# Nanobody mutations at an interface with a putative myo-inositol 2-dehydrogenase

## Sequences and site

Target, a putative IolG-like myo-inositol 2-dehydrogenase from Enterobacteriaceae, possibly one domain of it: MKKLRCGVIGLGRVGKMHVENMYLLPQLDIICAADYFIEEMSDWLYSVNIISGYKNYQELLQRDDIEAVFIFTSTDMHEEIVTAAAQAGKHIFCEKPLSMNEDEQASMAVLRKVKEKGGDAAGCL

Starting binder, a 122-residue nanobody: QVQLQESGGGLVQPGGSLTLSCAASGYDFLPIVMGWFRQAPGKENEGVAAISIIFGSTTYADSVKGRFTISRDNAKDTVYLRMNSLKPEDTAIYYCASISLDLDSKPEEAYWGQGTQVTVSS

The predicted pose of the binder on its target:
């Protein structure tokens, strides 16, 4: 099975929860992680089998062996990190901020795409 | 490529419950979002509910909020729609849909199921 080689940025309580859930996805290979407090997380990193941890997310982004990054940091960091990840050529997964309208989550994008394909024979699905 | 198979439809009395399942199969894909939409006779398709596979967040059409719950199994290849307090207005063909990333070429693509009929009638 082909796996997506990825890194994770942001390992607060929510970020750790997401990594643990992502471990259940056989399509993902979580190679590395970044968090300002990474040096305090060695036991947890070992428990989820992540070998490489970085204090500075820019070091993670310099790796040629990752294809995608998952951003679990606070909202104020999203634009900065998304911009850097895009410049590094990475596929980007970033949850919408809670302060934004939750009705516009990624799920609305699915509903919008499905509605377009249901009403259009031009291969919208 | 991804194939989606719905199941769990049927005939139920008003106020009753059903749970729909959508099993995703295929290889070399990563599901990003999965959801349900429905088409009643003589009406346009409408979105019902969706779930982010990676982040777990959910959304619902106003007409089903509080009555329907979308969830995903631990293996992340099956999505469920638990439908409670069903009304005659919920009668429709329910279609599963997915946005998935192709792990080889990396395009995000949408996929459809074949549909499963739900009929709410006394």
């Amino acid at each position: 099975m082909k796996k997506l080689r990825c890194g994770v940025i942001g390992l607060g309580r929510v970020g750790k929860m997401h990594v643990e859930n992502m471990y259940l996805l056989p399509q993902l290979d979580i190679i590395c992680a970044a968090d300002y407090f990474i040096e305090e997380m060695s036991d947890w990193l070992y428990s989820v089998n992540i070998i490489s941890g970085y204090k500075n997310y820019q070091e993670l982004l310099q790796r040629d062996d990752i294809e995608a990054v998952f951003i679990f940091t606070s909202t104020d960091m999203h634009e900065e990190i998304v911009t850097a990840a895009a410049q590094a050529g990475k596929h980007i997964f970033c949850e919408k901020p809670l302060s934004m309208n939750e009705d516009e989550q990624a799920s609305m994008a699915v509903l919008r795409k499905v509605k377009e394909k249901g009403g259009d024979a031009a291969g919208c699905l | 490529q991804v194939q989606l198979q719905e199941s769990g439809g049927g005939l139920v009395q008003p106020g009753g419950s059903l749970t729909l399942s959508c099993a995703a199969s295929g290889y070399d894909f990563l599901p990003i979002v999965m959801g349900w939409f429905r088409q009643a006779p003589g009406k346009e398709n409408e979105g019902v509910a969706a779930i982010s596979i990676i982040f777990g967040s959910t959304t619902y059409a106003d007409s089903v909020k509080g009555r329907f719950t979308i969830s995903r199994d631990n293996a992340k290849d099956t999505v469920y729609l638990r439908m409670n307090s069903l009304k005659p207005e919920d009668t429709a063909i329910y279609y599963c849909a997915s946005i998935s990333l192709d792990l080889d070429s990396k395009p995000e693509e949408a996929y459809w199921g074949q549909g499963t009929q739900v009929t709410v009638s006394s």

The site combined an aromatic patch around target F70, F72 and F93, an edge bearing K2, Q27 and E67, and a helix containing M108. In the starting complex, the binder's CDR2 faced the patch, CDR1 reached from the patch toward Q27, and CDR3 met the charged residues of the edge. Residues are numbered sequentially along each chain, without an antibody numbering scheme.

All structures and binding outcomes here were computed, and none came from an assay. Each trial was compared with the working design, the best obtained up to that point.

## CDR2 and the aromatic patch

Trial 1 tested F55K, which, per the model, probably impaired recognition of the target severely. Binder F55 had nestled among target H18, F72, F93, C94 and E95, whereas the variant could not be placed reliably. Lysine removed the ring and brought a charge into largely nonpolar surroundings, a cost that the nearby target E95 apparently could not offset.

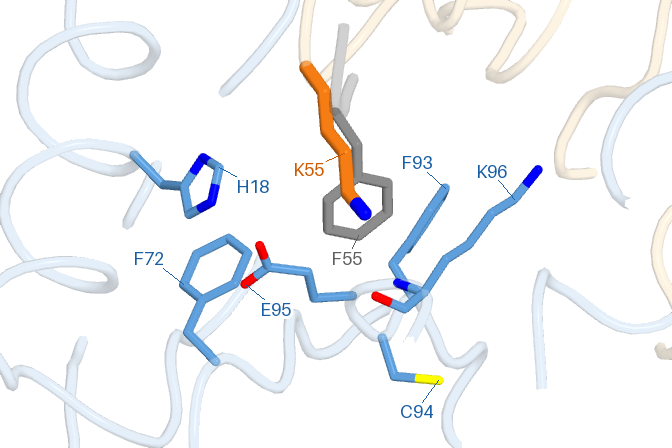
F55K beside target H18, F72, F93 and E95, with the old side chain in gray, the new one in orange and target residues in blue. These views use one predicted model apiece and draw its polar contacts as dashes; the text goes by what most predictions agree on, which may be fewer bonds.

With I54T introduced in trial 2, the predicted affinity fell steeply. Binder I54 had rested against target F70 and F93, and no dependable binding geometry emerged without it. Threonine retains the branched shape but is smaller and carries a hydroxyl, which suggested that these rings needed a fully hydrophobic partner.

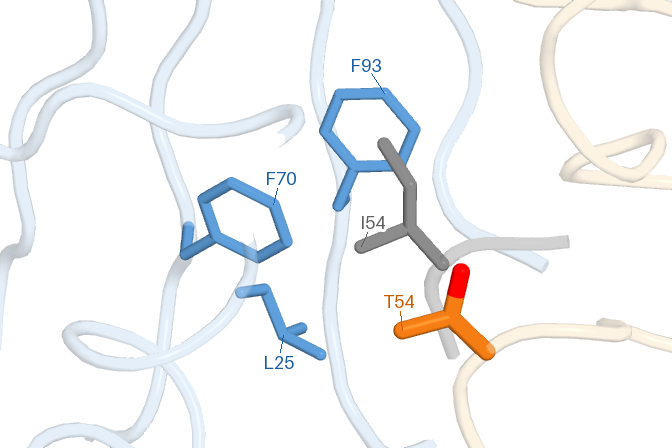
I54T beside target L25, F70 and F93.

## CDR1 and CDR3 around the patch

For V33A in trial 3, the computed affinity showed a decline from the working design. Binder V33, in CDR1, had leaned on target V110 in the helix, and the variant's position on the target was uncertain. Removing two methyl groups may have loosened this nonpolar contact or the loop supporting it.

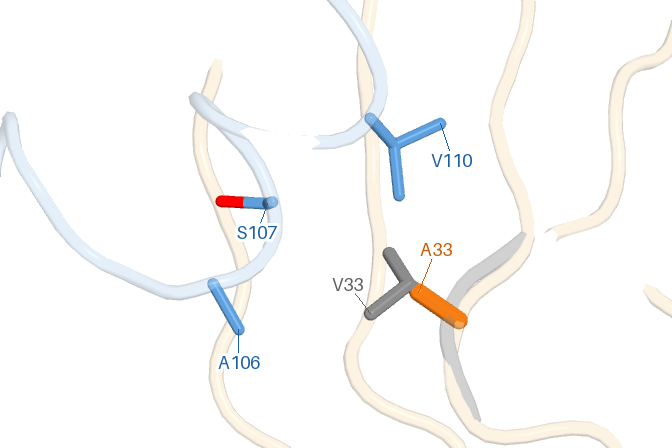
V33A, laid onto the earlier design's pose, near target A106, S107 and V110.

The variant in trial 4, carrying L30H, F55W and L101Y, was predicted to bind far worse. Binder L30 had lain against target Q27, L28 and F93, F55 had occupied the patch, and L101 had grazed target L4, H91 and F93. The variant had no well-defined placement. Added bulk or polarity around target F93 was a plausible cause, but no single mutation could be blamed.

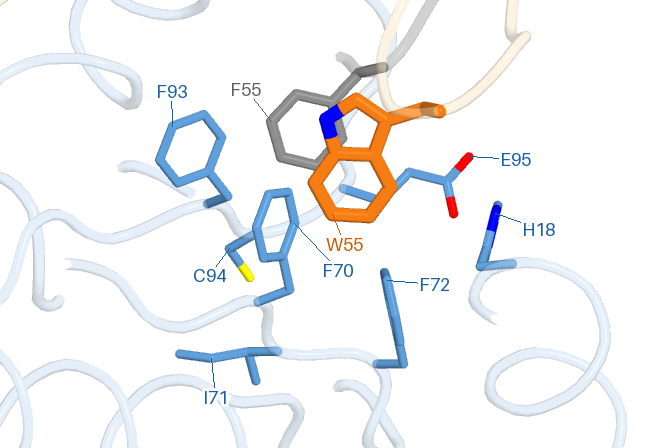
F55W among target H18, F70, F72 and F93.

Trial 5 tested A110G, which the model indicated would probably weaken recognition greatly. Binder A110, in CDR3, had no persistent contact with the target, so contacts did not explain the result or the variant's uncertain placement. Glycine widens the range of backbone conformations and may have made the loop too flexible.

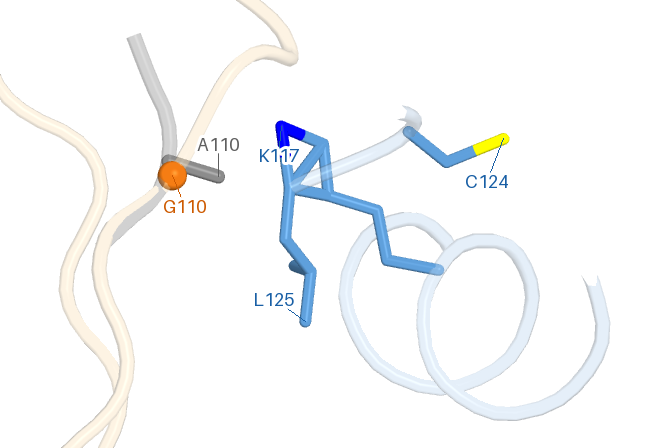
A110G, laid onto the earlier design's pose, with target K117, C124 and L125.

With I99L, P107E and A110L introduced together in trial 6, the predicted affinity rose, and this variant became the working design. None of these CDR3 positions had engaged the target consistently. Afterward, only L99 brushed it, at target L111, while binder L30 lost its contact with target F93. These small differences did not account for the gain, which may have reflected a change in loop shape.

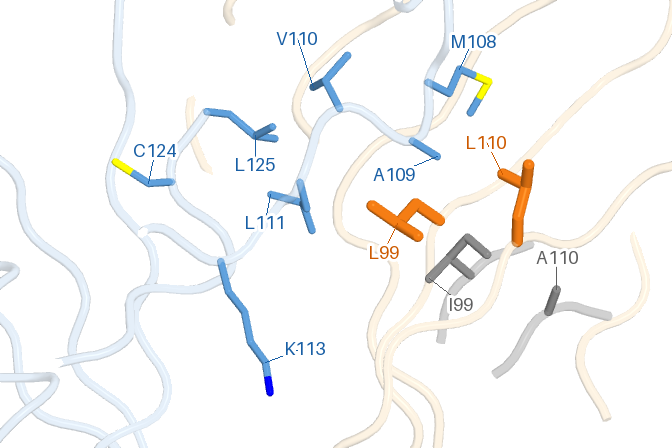
I99L and A110L near target M108, V110, L111 and C124.

For L30E and I32V in trial 7, the computed affinity showed a large decline. Binder L30 had sat against target Q27 and L28, and I32 against F93; the variant could not be positioned with any certainty. Placing a carboxylate beside a leucine and shortening the side chain facing a phenylalanine could each have been costly, and the trial did not separate them.

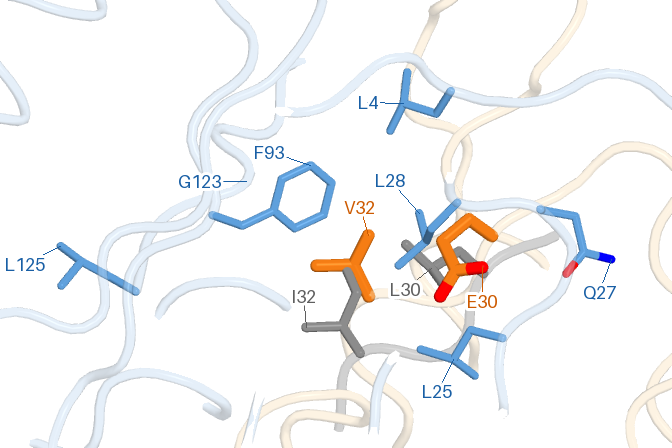
L30E and I32V near target Q27, L28 and F93.

## The helical flank and charged rim

The T59F variant in trial 8 was predicted to bind about as well as the working design and was not retained. Binder T59, in CDR2, had contacted target M100. The phenylalanine instead met target S107, and the binder shifted on the surface. The larger side chain seemed to exchange one contact for another without net benefit.

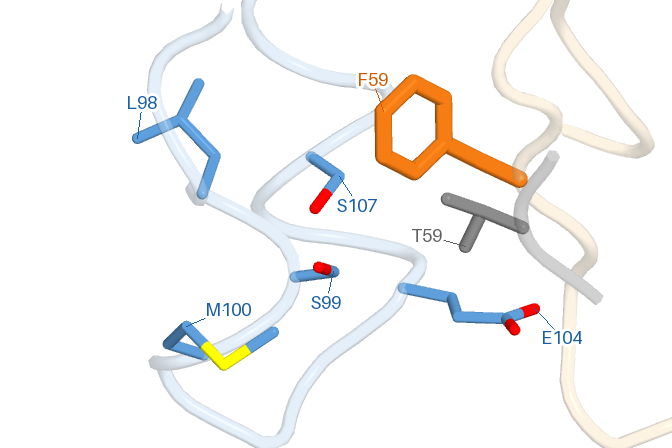
T59F near target L98, M100 and S107.

Trial 9 combined L99N, K106L and L110A, which, per the model, probably impaired recognition. Binder K106 had lain along target L4 and formed a salt bridge with E67, whereas leucine touched target H91 and could not pair with the acid. Position 99 moved from a faint contact with target L111 to faint contacts with A106 and S107, and position 110 remained unengaged. New contacts from binder I54 to target M22 and binder D77 to target Q27 did not compensate. The lost salt bridge was a plausible contributor, although it was not isolated.

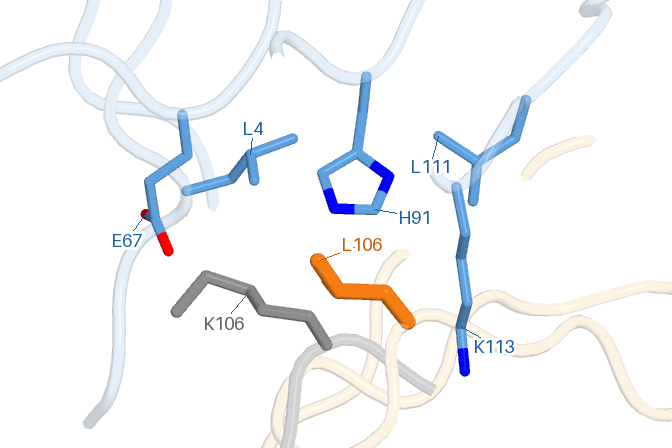
K106L near target L4, E67 and H91.

With L99I and D104Y introduced in trial 10, the predicted affinity held steady, and the working design was kept. Binder I99 settled against target V110, replacing the light touch of L99 on target L111. Binder Y104 stayed against target K2 but lacked the salt bridge made by aspartate. Either that charge pair contributed little or the two mutations offset each other.

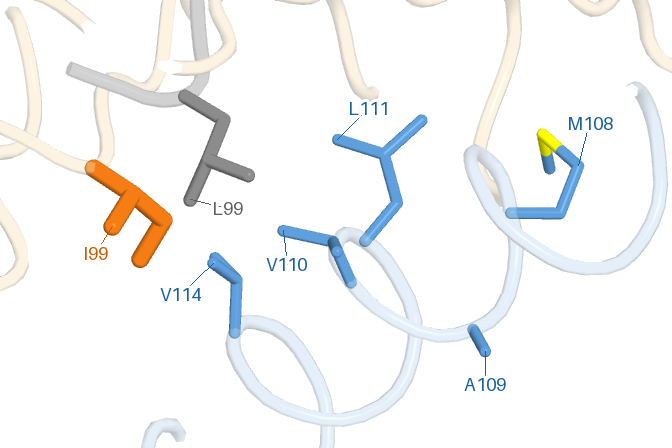
L99I near target M108, V110 and L111.

## Binder position 55 and its surroundings

For F55Q in trial 11, the computed affinity showed a decline from the working design. Glutamine preserved the contacts with target H18, F72 and E95 and formed a hydrogen bond to the E95 backbone, but lost F93 and C94. Elsewhere, binder I54 reached target M22 and binder L103 reached target L4. The new hydrogen bond appeared to be a poor exchange for the broad nonpolar surface of the ring.

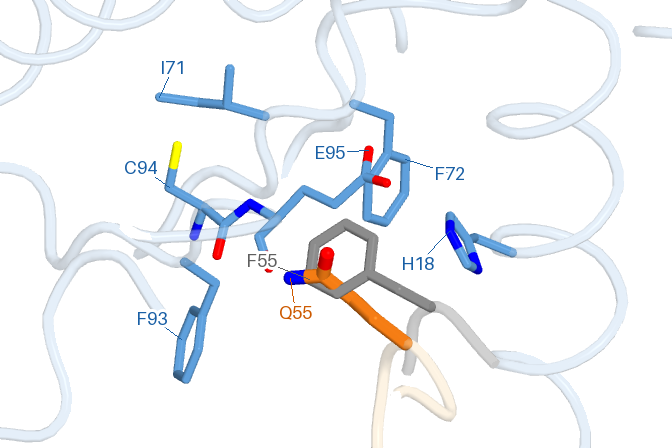
F55Q among target H18, F72, F93 and E95.

The variant in trial 12, carrying V33A and F55V, was predicted to bind less well. Binder V33 had only skimmed target M108, and alanine skimmed M108 and V110. Like glutamine, valine at 55 kept target H18, F72 and E95 but did not reach F93 or C94. This suggested that size and shape mattered alongside hydrophobicity, although V33A had been unfavorable alone in trial 3 and may have contributed.

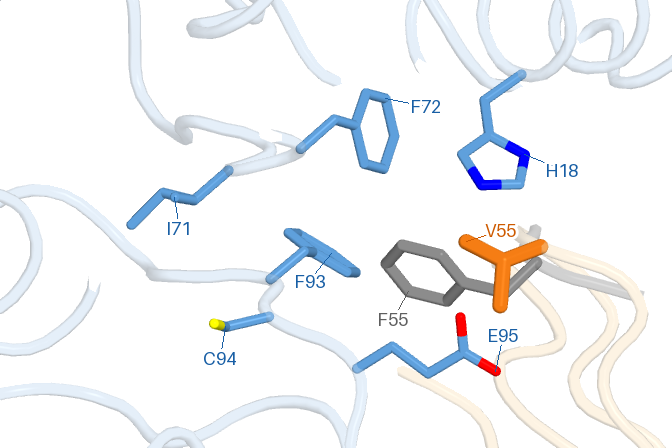
F55V among target H18, F72, F93 and C94.

## The target's N-terminal edge and neighboring contacts

Trial 13 tested D28Q in CDR1, which the model indicated would probably enhance recognition, and the mutation entered the working design. Binder D28 had touched target K2 and hydrogen-bonded to its backbone, whereas glutamine made no lasting contact. Elsewhere, binder Y27 met target M1, binder N74 met target L24, and binder E108 hydrogen-bonded to the backbone of target G123, while binder F55 lost target H18. The benefit therefore seemed indirect, perhaps arising from an adjustment in how the binder sat.

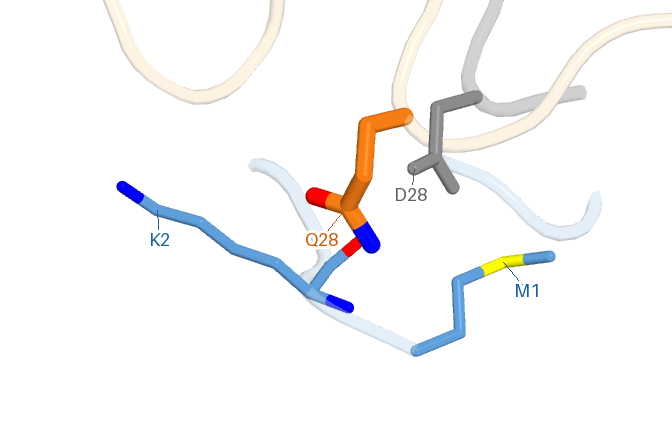
D28Q beside target M1 and K2.

With F29S and D104T introduced in trial 14, the predicted affinity increased, and both were carried forward. Binder position 29 kept its hydrogen bond to target Q27, which used the binder's backbone and needed no ring. T104 merely grazed target K2, giving up the salt bridge. The binder shifted, bringing its framework residue F37 against target M108 and losing the contacts from binder E108 to target G123 and binder L110 to target V114. The new seating may explain the gain, which could not be assigned to either mutation alone.

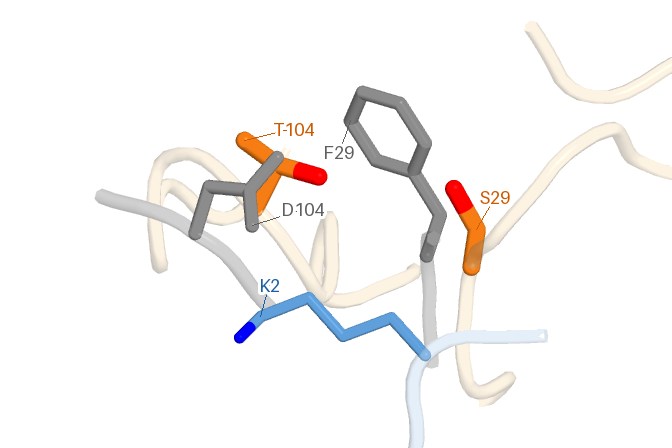
F29S and D104T with target K2.

For L30N, S52T and I53Q in trial 15, the computed affinity showed a sharp decline. Binder L30 had covered target Q27 and L28, S52 had brushed target L98, and I53 had rested on target L25. No reliable complex was obtained for the variant. Replacing two hydrophobic side chains with amides opposite target leucines was a likely, though unproven, cause.

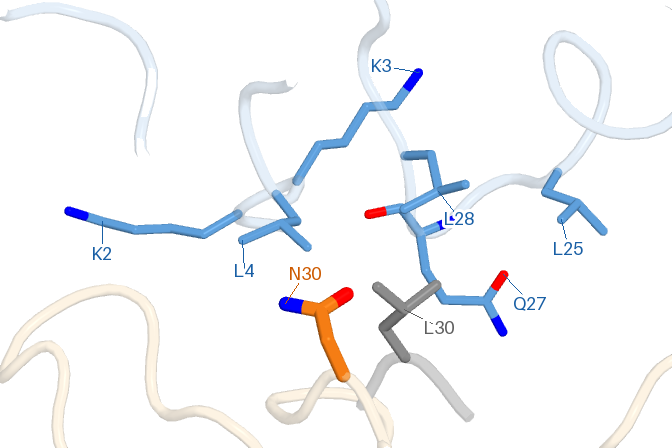
L30N near target L25, Q27 and L28.

The variant in trial 16, carrying I51V and L103Y, was predicted to bind much more weakly. Binder position 51 kept its marginal contact with target L98. Binder L103 had fitted against target K2 and Q27, whereas tyrosine spread over K2, K3 and L4 and hydrogen-bonded to the Q27 backbone. The binder shifted: its P31 reached target Q27, but its S29 and L30 lost that residue, and its K106 left target L4. The larger ring may have displaced these contacts, although an effect of I51V was not excluded.

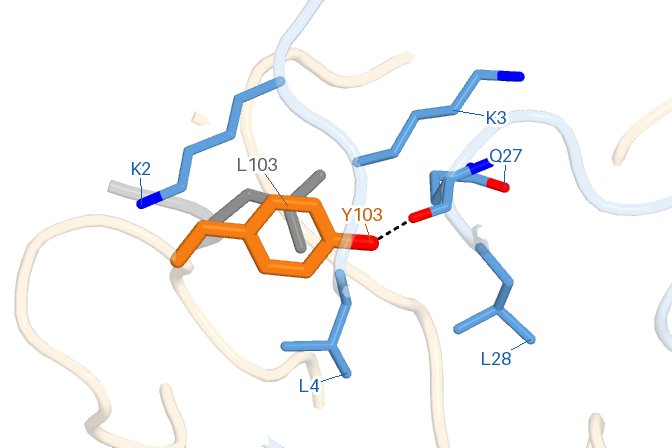
L103Y near target K2, K3, L4 and Q27.

Trial 17 tested L99I alone, which, per the model, probably left recognition intact; the working design kept its leucine. Binder L99 had by then settled against target L111, while isoleucine had no consistent partner. That contact thus appeared dispensable, and I99L was unlikely to explain the gain in trial 6 by itself.

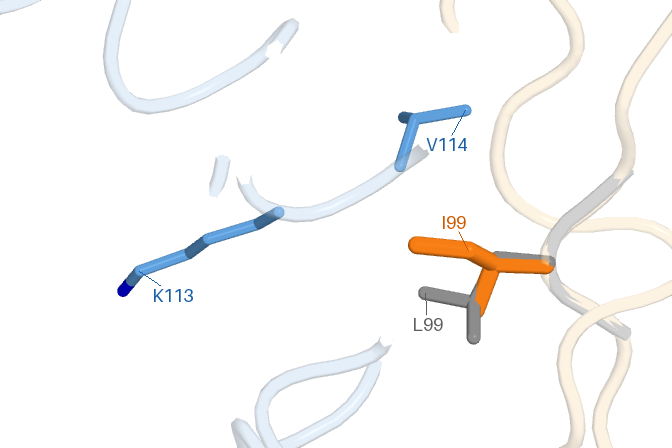
L99I, with the old binder laid onto the new pose, near target K113 and V114.

With Q28K, L30Y and I51K introduced in trial 18, the predicted affinity dropped markedly. Binder Q28 had been free of the target, L30 had lain against target Q27 and L28, and I51 had only just reached target L98. The variant's placement was unresolved. Crowding at 30, repulsion between binder K28 and target K2, or a charge at the usually inward-facing position 51 could each have contributed.

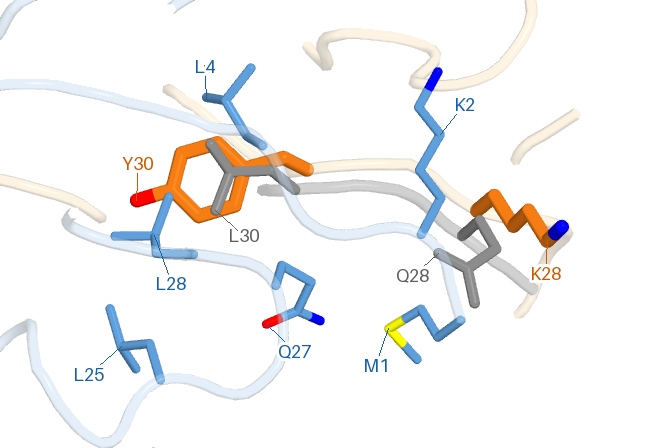
L30Y and Q28K near target K2, Q27 and L28.

## The resulting complex

The best design overall came from trial 14 and carried D28Q, F29S, I99L, D104T, P107E and A110L. Its predicted binding was far better than that of the starting design, and its modelled interface was of moderate confidence.

Final binder sequence: QVQLQESGGGLVQPGGSLTLSCAASGYQSLPIVMGWFRQAPGKENEGVAAISIIFGSTTYADSVKGRFTISRDNAKDTVYLRMNSLKPEDTAIYYCASLSLDLTSKEEELYWGQGTQVTVSS

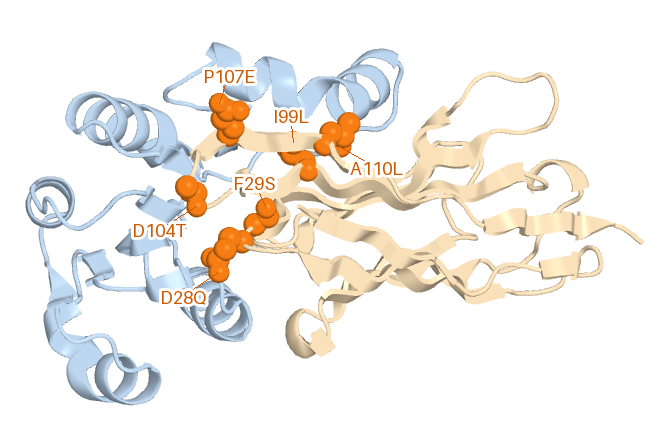
The whole final complex, with the target in pale blue, the binder in pale orange and side chains that differ from the start as orange spheres.

## What the target wants from a binder

The predictions favored hydrophobic coverage of the aromatic patch, with phenylalanine at binder 55 against target F72, F93, C94 and E95, and isoleucine at 54 against target F70 and F72. Valine at 33, finally against target L111, was preferred to alanine. Binder L30, I32, I53 and L103 extended the nonpolar surface toward target L28, F93, L25 and Q27, and K106 paired with target E67. Every variant altering these last five positions was predicted to bind worse, but each also carried other mutations.

At the rim, the predictions favored neutral, polar residues: glutamine at binder 28, and serine at 29 together with threonine at 104. The backbone hydrogen bond from 29 to target Q27 persisted, while the salt bridge from 104 to target K2 appeared unnecessary. Position 59 tolerated phenylalanine, and 99 accepted leucine or isoleucine.

The modelled results argued against smaller, polar or charged replacements at binder 54 and 55, against glycine at 110 and, less directly, against bulkier rings at 30, 55 and 103. The predicted gains came from changes around the hydrophobic core that left its side chains in place.